The target is a nucleotidyltransferase from Mobiluncus, possibly a single domain of it.

Target sequence: MQERLLRPLQEKPRETLKRNLDKVRAFLDCAHVTHPRVFGSVAQGEDRVDSDIDFLVVLPEGIGLMGKNRIREGLEDILGVPVDVVSDTPFTAGALDQARSEAVELGRIA

Starting antibody Fv, with heavy and light chains each numbered sequentially: VH: EVQLVESGGGLIQPGGSLRLSCAASGLPIGLYAMHWVRQAPGKGLEWVSVLDFDGDTYYADSVKGRFTISRNNSKNTLYLQMNSLRAEDTAIYYCARGKSRRLASWGQGTLVTVSS VL: DIQMTQSPSSVSASVGDRVTITCRASQGISKYLAWYQQKPGKAPQLLIYAASRRHSGVPPRFSGSGSGTDFTLTITSLQPEDFASYYCQQSGRYLTYTFGGGTKVEIK

Predicted starting complex, target first:
Amino acid sequence: MQERLLRPLQEKPRETLKRNLDKVRAFLDCAHVTHPRVFGSVAQGEDRVDSDIDFLVVLPEGIGLMGKNRIREGLEDILGVPVDVVSDTPFTAGALDQARSEAVELGRIA
Amino acid sequence: EVQLVESGGGLIQPGGSLRLSCAASGLPIGLYAMHWVRQAPGKGLEWVSVLDFDGDTYYADSVKGRFTISRNNSKNTLYLQMNSLRAEDTAIYYCARGKSRRLASWGQGTLVTVSS
Amino acid sequence: DIQMTQSPSSVSASVGDRVTITCRASQGISKYLAWYQQKPGKAPQLLIYAASRRHSGVPPRFSGSGSGTDFTLTITSLQPEDFASYYCQQSGRYLTYTFGGGTKVEIK
């Protein structure tokens, strides 16, 4: 087997996200998901090759739990990296306060 | 270092109620999905429940309607309220920190015994 | 809930042996499968997630494979510290996290 000389097999999730940003945006737009941001290690520039990508988004009304899971799976299909999707709602302020304070817009990921 | 310490286990009669706690340190639990997993003596692991970081909850069929998972972020503590307990709920109950697609950190467990 | 059927339930093996454990899901779960190791009297520890990704610090003698419904954990050269119980888990495909019944790996 010809060994691929592609070192990206161990690239950091931040780089994977940047490389796929247009696909991610197109997918989220088609799904009517708005205000996409990242938080956690990717947002802080502290991600490792085994880090997840944590998204903070506004989900469309009525999407339901299976709809949210479908968004998560769609992002994982594009990125090849485990993904969590957090809904930015006014209903649970405590957990969201930390995520909101860390959050970085997709276009500003360095 | 992430540490999870369960407490609140004990002996309870069938039909009784018990609340388990999981005190976390080294991480803010509000940024993670938090799980309960149980293991009956001499048996395998059984997933019980998850509380997602945005507040969504999911339960195994065997505990739906009887168990409630919750948290207090200011105390960095996860809870499991167990009502209408049955003999088959006898197990060591583990608290676990979830990352997407996996349970990366585990406590050492607390024993719940449901017996007359 | 999804059923996860794990086999064998136990295996006797010697240091240096190759051990293969299988896990079958009752419905397709894509690659959303994790493997855990549990030593007696201890909490479980994560080995493999997303079917084939090793958790940080897990020795390369542990490998996972599979997709859909059929999954395998392989230990290529069994070490003394590997005598333990092993569990597969479907990891959130249907909003639940069902474990297999476990496989006890015992010294021969």

All structures here are modeled, and every effect on binding is a prediction drawn from them rather than a measurement.

The first candidate combines heavy L31I, heavy R101T and light G92Y. Heavy Leu31 in CDR-H1 rests on target Ala99, heavy Arg101 in CDR-H3 forms a salt bridge with target Glu76 near Arg72, and light Gly92 in CDR-L3 grazes target Asn69. The changed binder is predicted to bind less readily than the start. The isoleucine meets target Ala95 and Leu96, while the threonine and tyrosine hardly reach the target. The lost salt bridge is a plausible cause, though the changes are not separated.

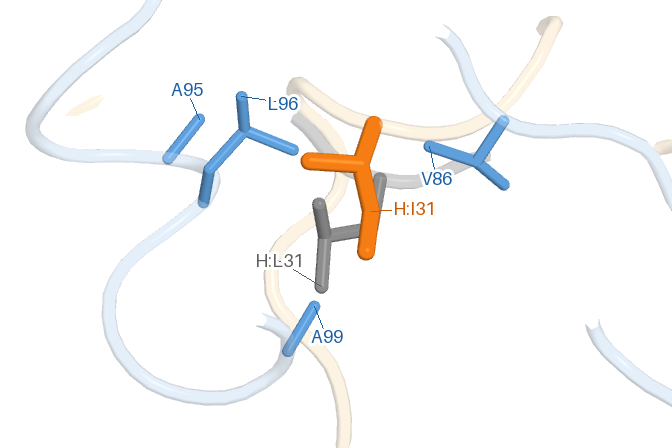
Heavy L31I near target Val86, Ala95, Leu96 and Ala99, with the old binder overlaid on the new pose and, as in all close-ups, the old side chain gray, the new orange and target residues blue. In every panel, a dashed line is a polar contact in that particular model; the description keeps to bonds found in a majority of the models.

The next candidate makes light G92Y alone, replacing the glycine that skims target Asn69. With it, the binder is predicted to hold the target more firmly, and it becomes the running best. The tyrosine only brushes target Asn69 and Arg72, but the pose shifts, bringing light Tyr94 against target Lys68 and light Tyr32 against target Leu5. The benefit is probably indirect.

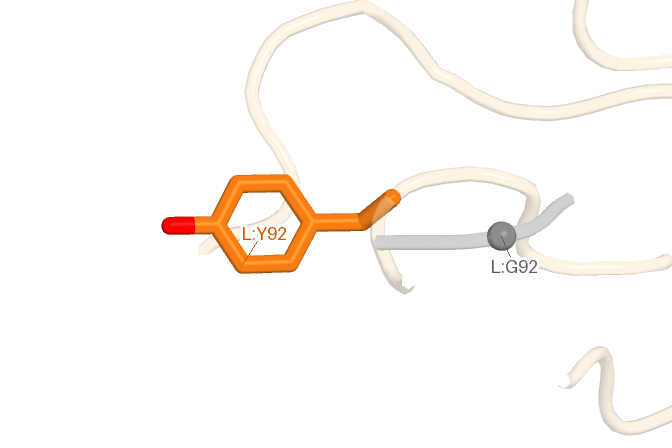
Light G92Y, with the old binder overlaid on the new pose and no target residue near enough to draw.

Heavy Y58A is paired with light R53H. Heavy Tyr58 in CDR-H2 covers target Leu65, while light Arg53 in CDR-L2 lies along target Leu6 and Leu9 and hydrogen-bonds to the Arg7 backbone. Under these changes, predicted affinity goes down. The alanine scarcely reaches Leu65, and the histidine only grazes target Pro82. Both replacements seem too short to preserve the earlier packing.

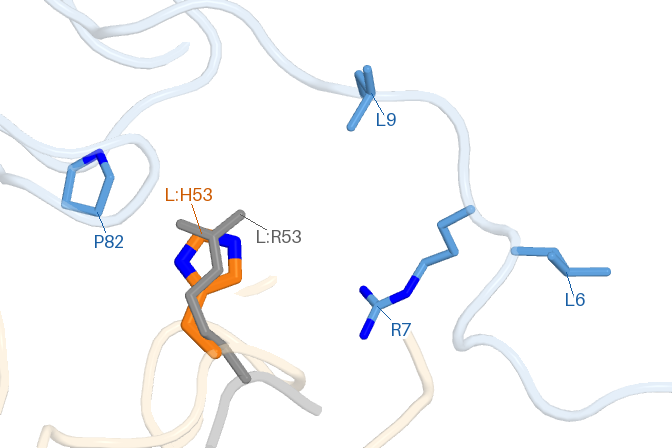
Light R53H with target Leu6, Arg7, Leu9 and Pro82.

Heavy R101S replaces the arginine that lies against target Arg72 and pairs with Glu76. This candidate is expected to bind far less readily than the running best. The serine hydrogen-bonds to Arg72, but the salt bridge is gone. Pairing with Glu76 apparently outweighs any repulsion between the two arginines.

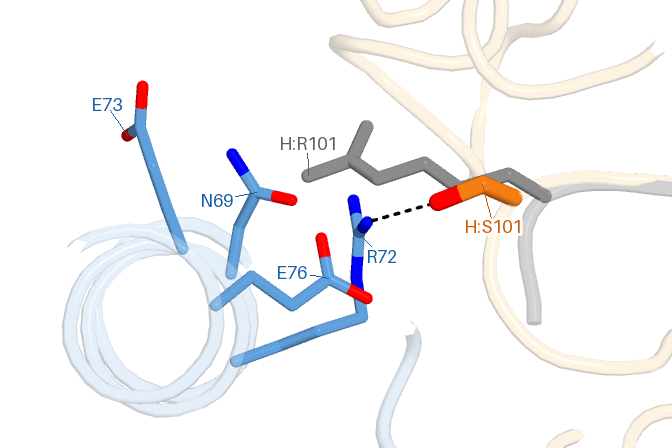
Heavy R101S with target Asn69, Arg72, Glu73 and Glu76.

Another candidate combines heavy S100A, light K31Y and light L95V. Heavy Ser100 in CDR-H3 hydrogen-bonds to target Glu76, Asp84 and the Val83 backbone, light Lys31 in CDR-L1 touches target Leu5, and light Leu95 in CDR-L3 has no stable partner. With these changes, the modeled hold is firmer, and all are carried into the new running best. The alanine fits against target Asp52 and Pro82 and keeps its backbone bond to Asp84. The tyrosine spreads across target Arg4, Leu5 and Leu6, and the valine just reaches Arg72. Broader packing by the ring may help, but no change can be credited alone.

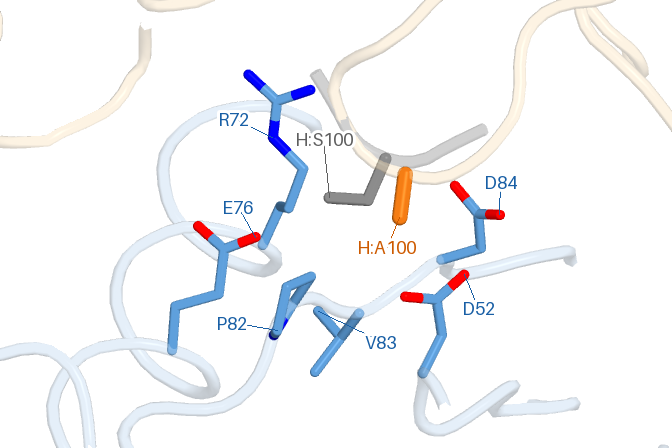
Heavy S100A with target Asp52, Arg72, Glu76, Pro82, Val83 and Asp84.

Heavy A100E comes with light Y94L. The alanine sits against target Asp52 and Pro82, and light Tyr94 in CDR-L3 spans target Leu65, Lys68, Asn69 and Arg72. Under this pair, computed affinity falls sharply. The glutamate forms salt bridges with Lys68 and Arg72 but lies near the like-charged target Asp84, and heavy Asp54 loses its own bridge to Lys68. The leucine retains only Leu65 and Asn69. The new charge pairs seem not to repay what is disrupted.

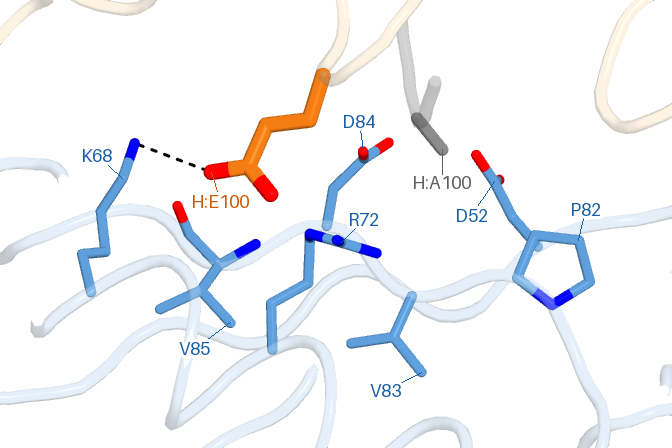
Heavy A100E with target Asp52, Lys68, Arg72, Pro82, Val83, Asp84 and Val85.

Heavy D52Y replaces a CDR-H2 aspartate that forms a salt bridge with target Lys68. The binder is now predicted to bind far less readily. It cannot be placed reliably on the target, so its contacts are unknown. Lost charge, added bulk or both could be responsible.

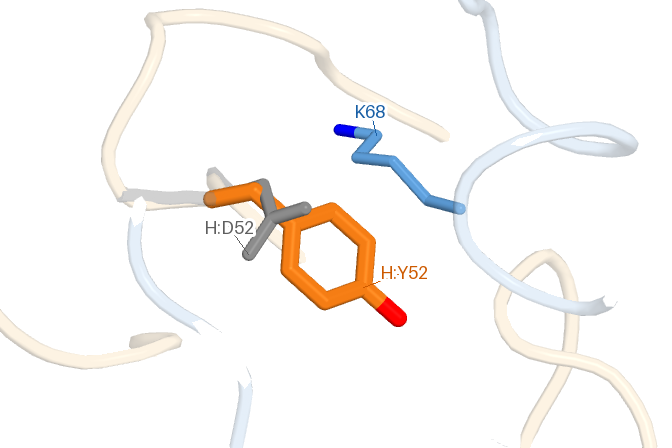
Heavy D52Y, overlaid on the earlier design's pose, with target Lys68.

The following candidate carries heavy D54E and light Y94F. Heavy Asp54 in CDR-H2 also pairs with target Lys68, and light Tyr94 lies along the helix bearing that lysine. With both changes, the predicted hold is much weaker. The glutamate keeps the bridge and adds a hydrogen bond to target Ser87, while the phenylalanine keeps Leu65 and Arg72 but loses Lys68 and Asn69. The tyrosine hydroxyl or the shorter acid may matter, though these contacts do not explain so large a drop.

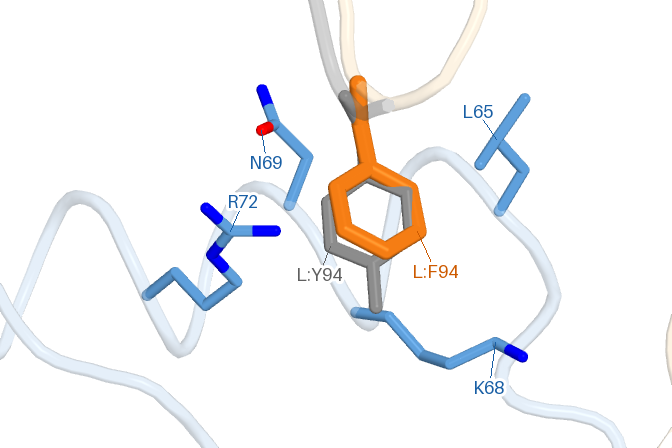
Light Y94F with target Leu65, Lys68, Asn69 and Arg72.

Heavy P28R, heavy D54L and light Y31T are made together. Heavy Pro28 in CDR-H1 grazes target Ala95, heavy Asp54 pairs with target Lys68, and light Tyr31 covers target Arg4, Leu5 and Leu6. Under these changes, expected affinity drops steeply. No dependable pose emerges. Removing both an acid and a packing ring could account for this, but the effects cannot be separated.

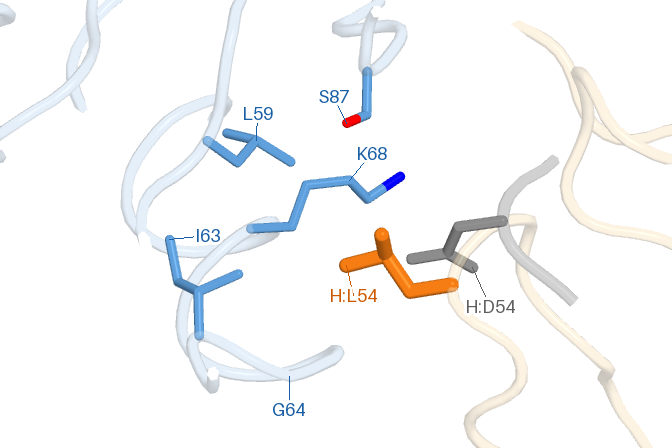
Heavy D54L with target Leu59, Ile63, Gly64, Lys68 and Ser87.

Heavy R101Q exchanges the arginine that contacts target Arg72 and Glu76 for a neutral amide. This candidate is predicted to bind much less readily. The glutamine still leans on Arg72 but loses Glu76. As with serine, polarity without the salt bridge appears insufficient.

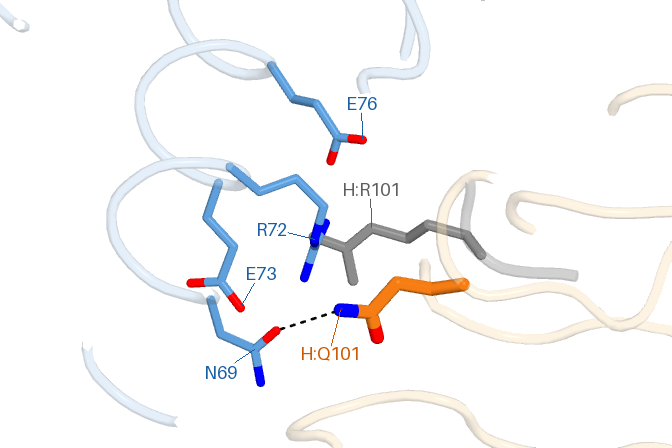
Heavy R101Q with target Asn69, Arg72, Glu73 and Glu76.

Heavy R101K is combined with light Y31F, altering the partner of target Glu76 and the ring over target Arg4, Leu5 and Leu6. With these changes, the modeled binder holds the target far less firmly. The phenylalanine keeps the tyrosine's contacts, whereas the lysine pairs with target Glu73 instead of Glu76, and light Tyr94 slips off target Leu65 and Lys68. This suggests that arginine's reach and shape matter as well as its charge, although the lysine is not tested alone.

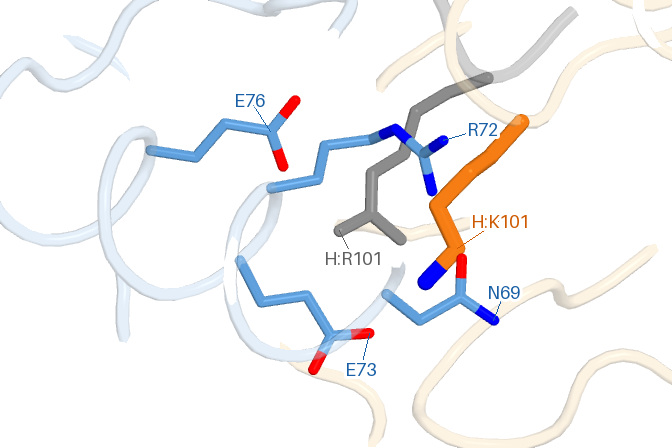
Heavy R101K with target Asn69, Arg72, Glu73 and Glu76.

Heavy D52S puts a small neutral residue in place of an aspartate paired with target Lys68. Under this change, predicted affinity goes down sharply. The serine finds no lasting contact, and neighboring heavy Phe53 loses target Lys68 and Ser87. Since small and large replacements both fare poorly, the missing charge is the likely common cause.

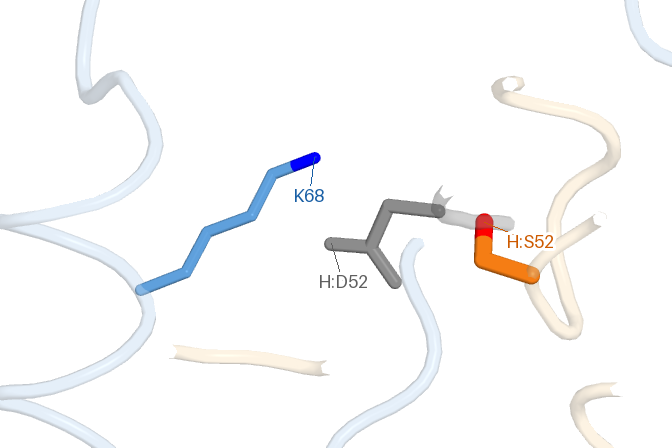
Heavy D52S with target Lys68.

Heavy R101E and light Y94D introduce acids where the arginine pairs with target Glu76 and the tyrosine spans target Leu65, Lys68, Asn69 and Arg72. The binder is now expected to bind far less readily. Its placement is too uncertain to assign contacts. The glutamate would probably face the like charge of Glu76, and the aspartate lacks the ring's packing surface.

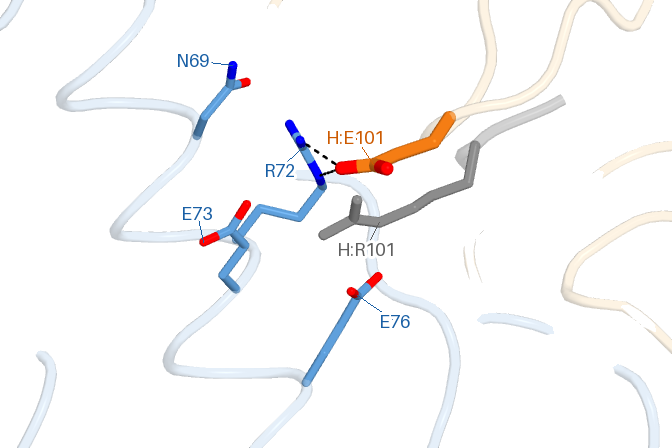
Heavy R101E with target Asn69, Arg72, Glu73 and Glu76.

Heavy A100G removes the methyl group that touches target Asp52 and Pro82. With glycine, the predicted hold is less firm. The backbone bond to target Asp84 survives, but the side-chain packing disappears. The methyl probably fills a small space and may also steady the loop.

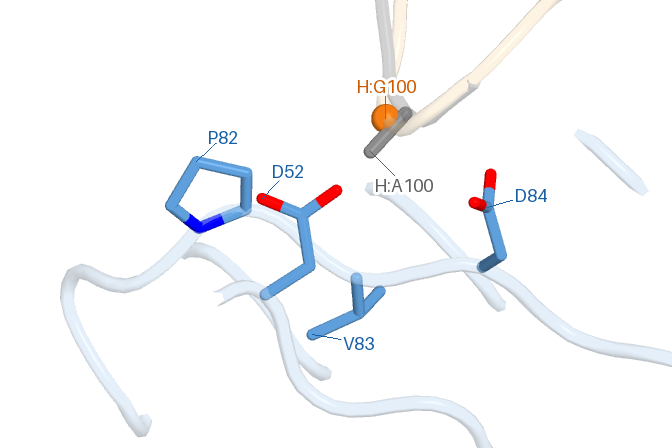
Heavy A100G with target Asp52, Pro82, Val83 and Asp84.

Heavy Y58I accompanies light Y32V. Heavy Tyr58 covers target Leu65, while light Tyr32 in CDR-L1 touches target Arg4 and hydrogen-bonds to Glu76. Under this pair, computed affinity declines. The isoleucine still reaches Leu65, but the valine makes no consistent contact. The loss at light position 32 is the more visible explanation, though it is not isolated.

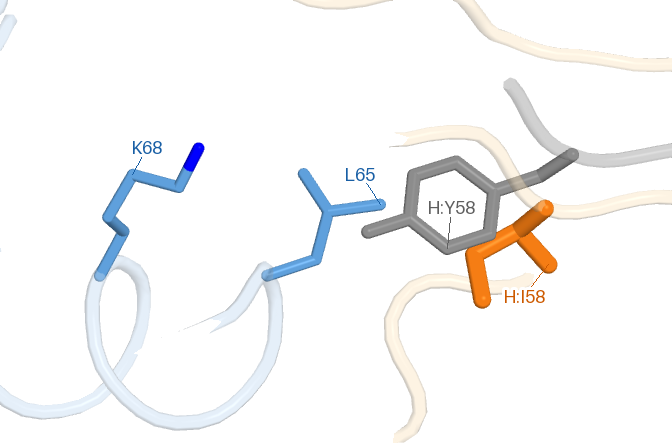
Heavy Y58I with target Leu65 and Lys68.

Heavy L31I is now paired with heavy F53N. In the running best, heavy Leu31 rests on target Phe39 and Val86, and heavy Phe53 in CDR-H2 touches target Lys68, Val86 and Ser87. This candidate is predicted to bind more readily and becomes the running best. The isoleucine keeps the leucine's partners. The asparagine gives up Lys68 but adds a hydrogen bond to the Ser87 backbone, and heavy Tyr32 gains target Asp54, Asp84 and Val86. A smaller polar residue may let the heavy loops seat more closely, but the credit belongs to the pair.

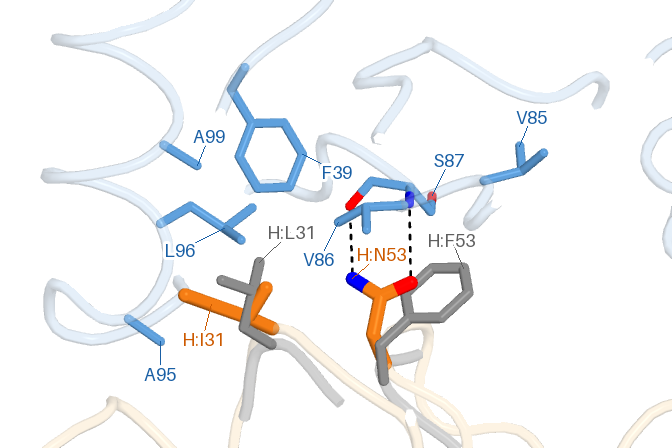
Heavy F53N and L31I with target Phe39, Val85, Val86, Ser87, Ala95, Leu96 and Ala99.

A further candidate carries heavy Y32H, light Q27I and light G28Y. Heavy Tyr32 in CDR-H1 hydrogen-bonds to target Asp54 and lies against Asp84 and Val86, while light Gln27 and Gly28 in CDR-L1 skim target Met1. With these changes, the binder is predicted to hold the target about as firmly, and the running best stands. The histidine and isoleucine have no stable partners, while the new tyrosine rests on Met1. Gains and losses may cancel, or these contacts may contribute little.

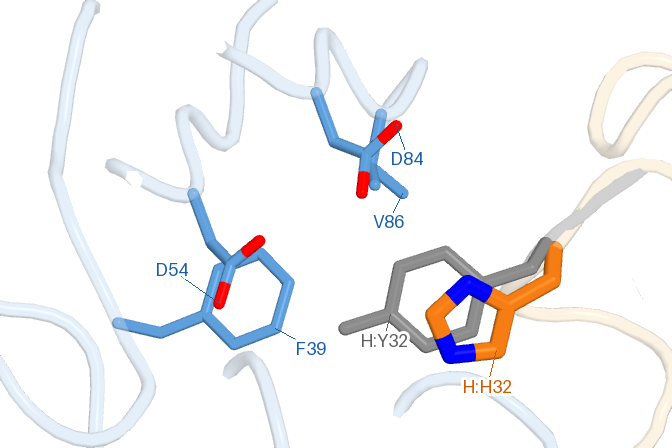
Heavy Y32H with target Phe39, Asp54, Asp84 and Val86.

The best design overall carries heavy L31I, F53N and S100A with light K31Y, G92Y and L95V. It is predicted to bind far better than the start, with a confidently modeled interface.

Final sequence: VH: EVQLVESGGGLIQPGGSLRLSCAASGLPIGIYAMHWVRQAPGKGLEWVSVLDNDGDTYYADSVKGRFTISRNNSKNTLYLQMNSLRAEDTAIYYCARGKARRLASWGQGTLVTVSS VL: DIQMTQSPSSVSASVGDRVTITCRASQGISYYLAWYQQKPGKAPQLLIYAASRRHSGVPPRFSGSGSGTDFTLTITSLQPEDFASYYCQQSYRYVTYTFGGGTKVEIK

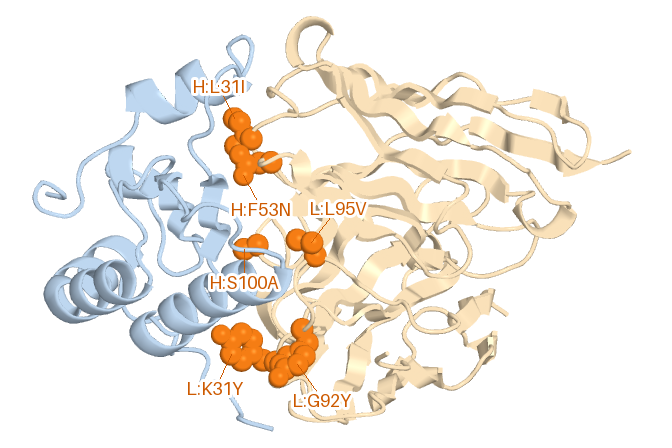
The final complex, with the target pale blue, the binder pale orange and side chains that differ from the start as orange spheres.

The predictions favor a binder that pairs specific charges with the target helix bearing Lys68 and Glu76. Lys68 draws heavy Asp52, Asp54 and Asp56, with the clearest evidence for Asp52, and Glu76 is best served by arginine at heavy position 101. Heavy Lys99 and Arg102 also pair with the acidic patch of target Asp52, Asp54 and Asp84, though neither is varied.

Around these charges, the favored design uses tyrosines for packing: light Tyr94 along the helix, heavy Tyr58 on target Leu65, and light Tyr31 and Tyr32 on the target's N-terminal segment, beside light Arg53. Light Tyr92 seems to help through the overall pose. Near target Val86 and Ser87, hydrophobic heavy Ile31 works together with hydrogen-bonding heavy Asn53, and alanine suits heavy position 100 next to target Pro82.

The predictions disfavor neutralizing heavy Asp52, replacing heavy Arg101, and putting glycine at heavy position 100. On weaker evidence from combined changes, they also disfavor glutamate at that position, altering heavy Asp54 or light Tyr94, and shortening the residues that pack against the target. Even swaps that preserve charge or aromatic character appear in candidates with much lower predicted affinity.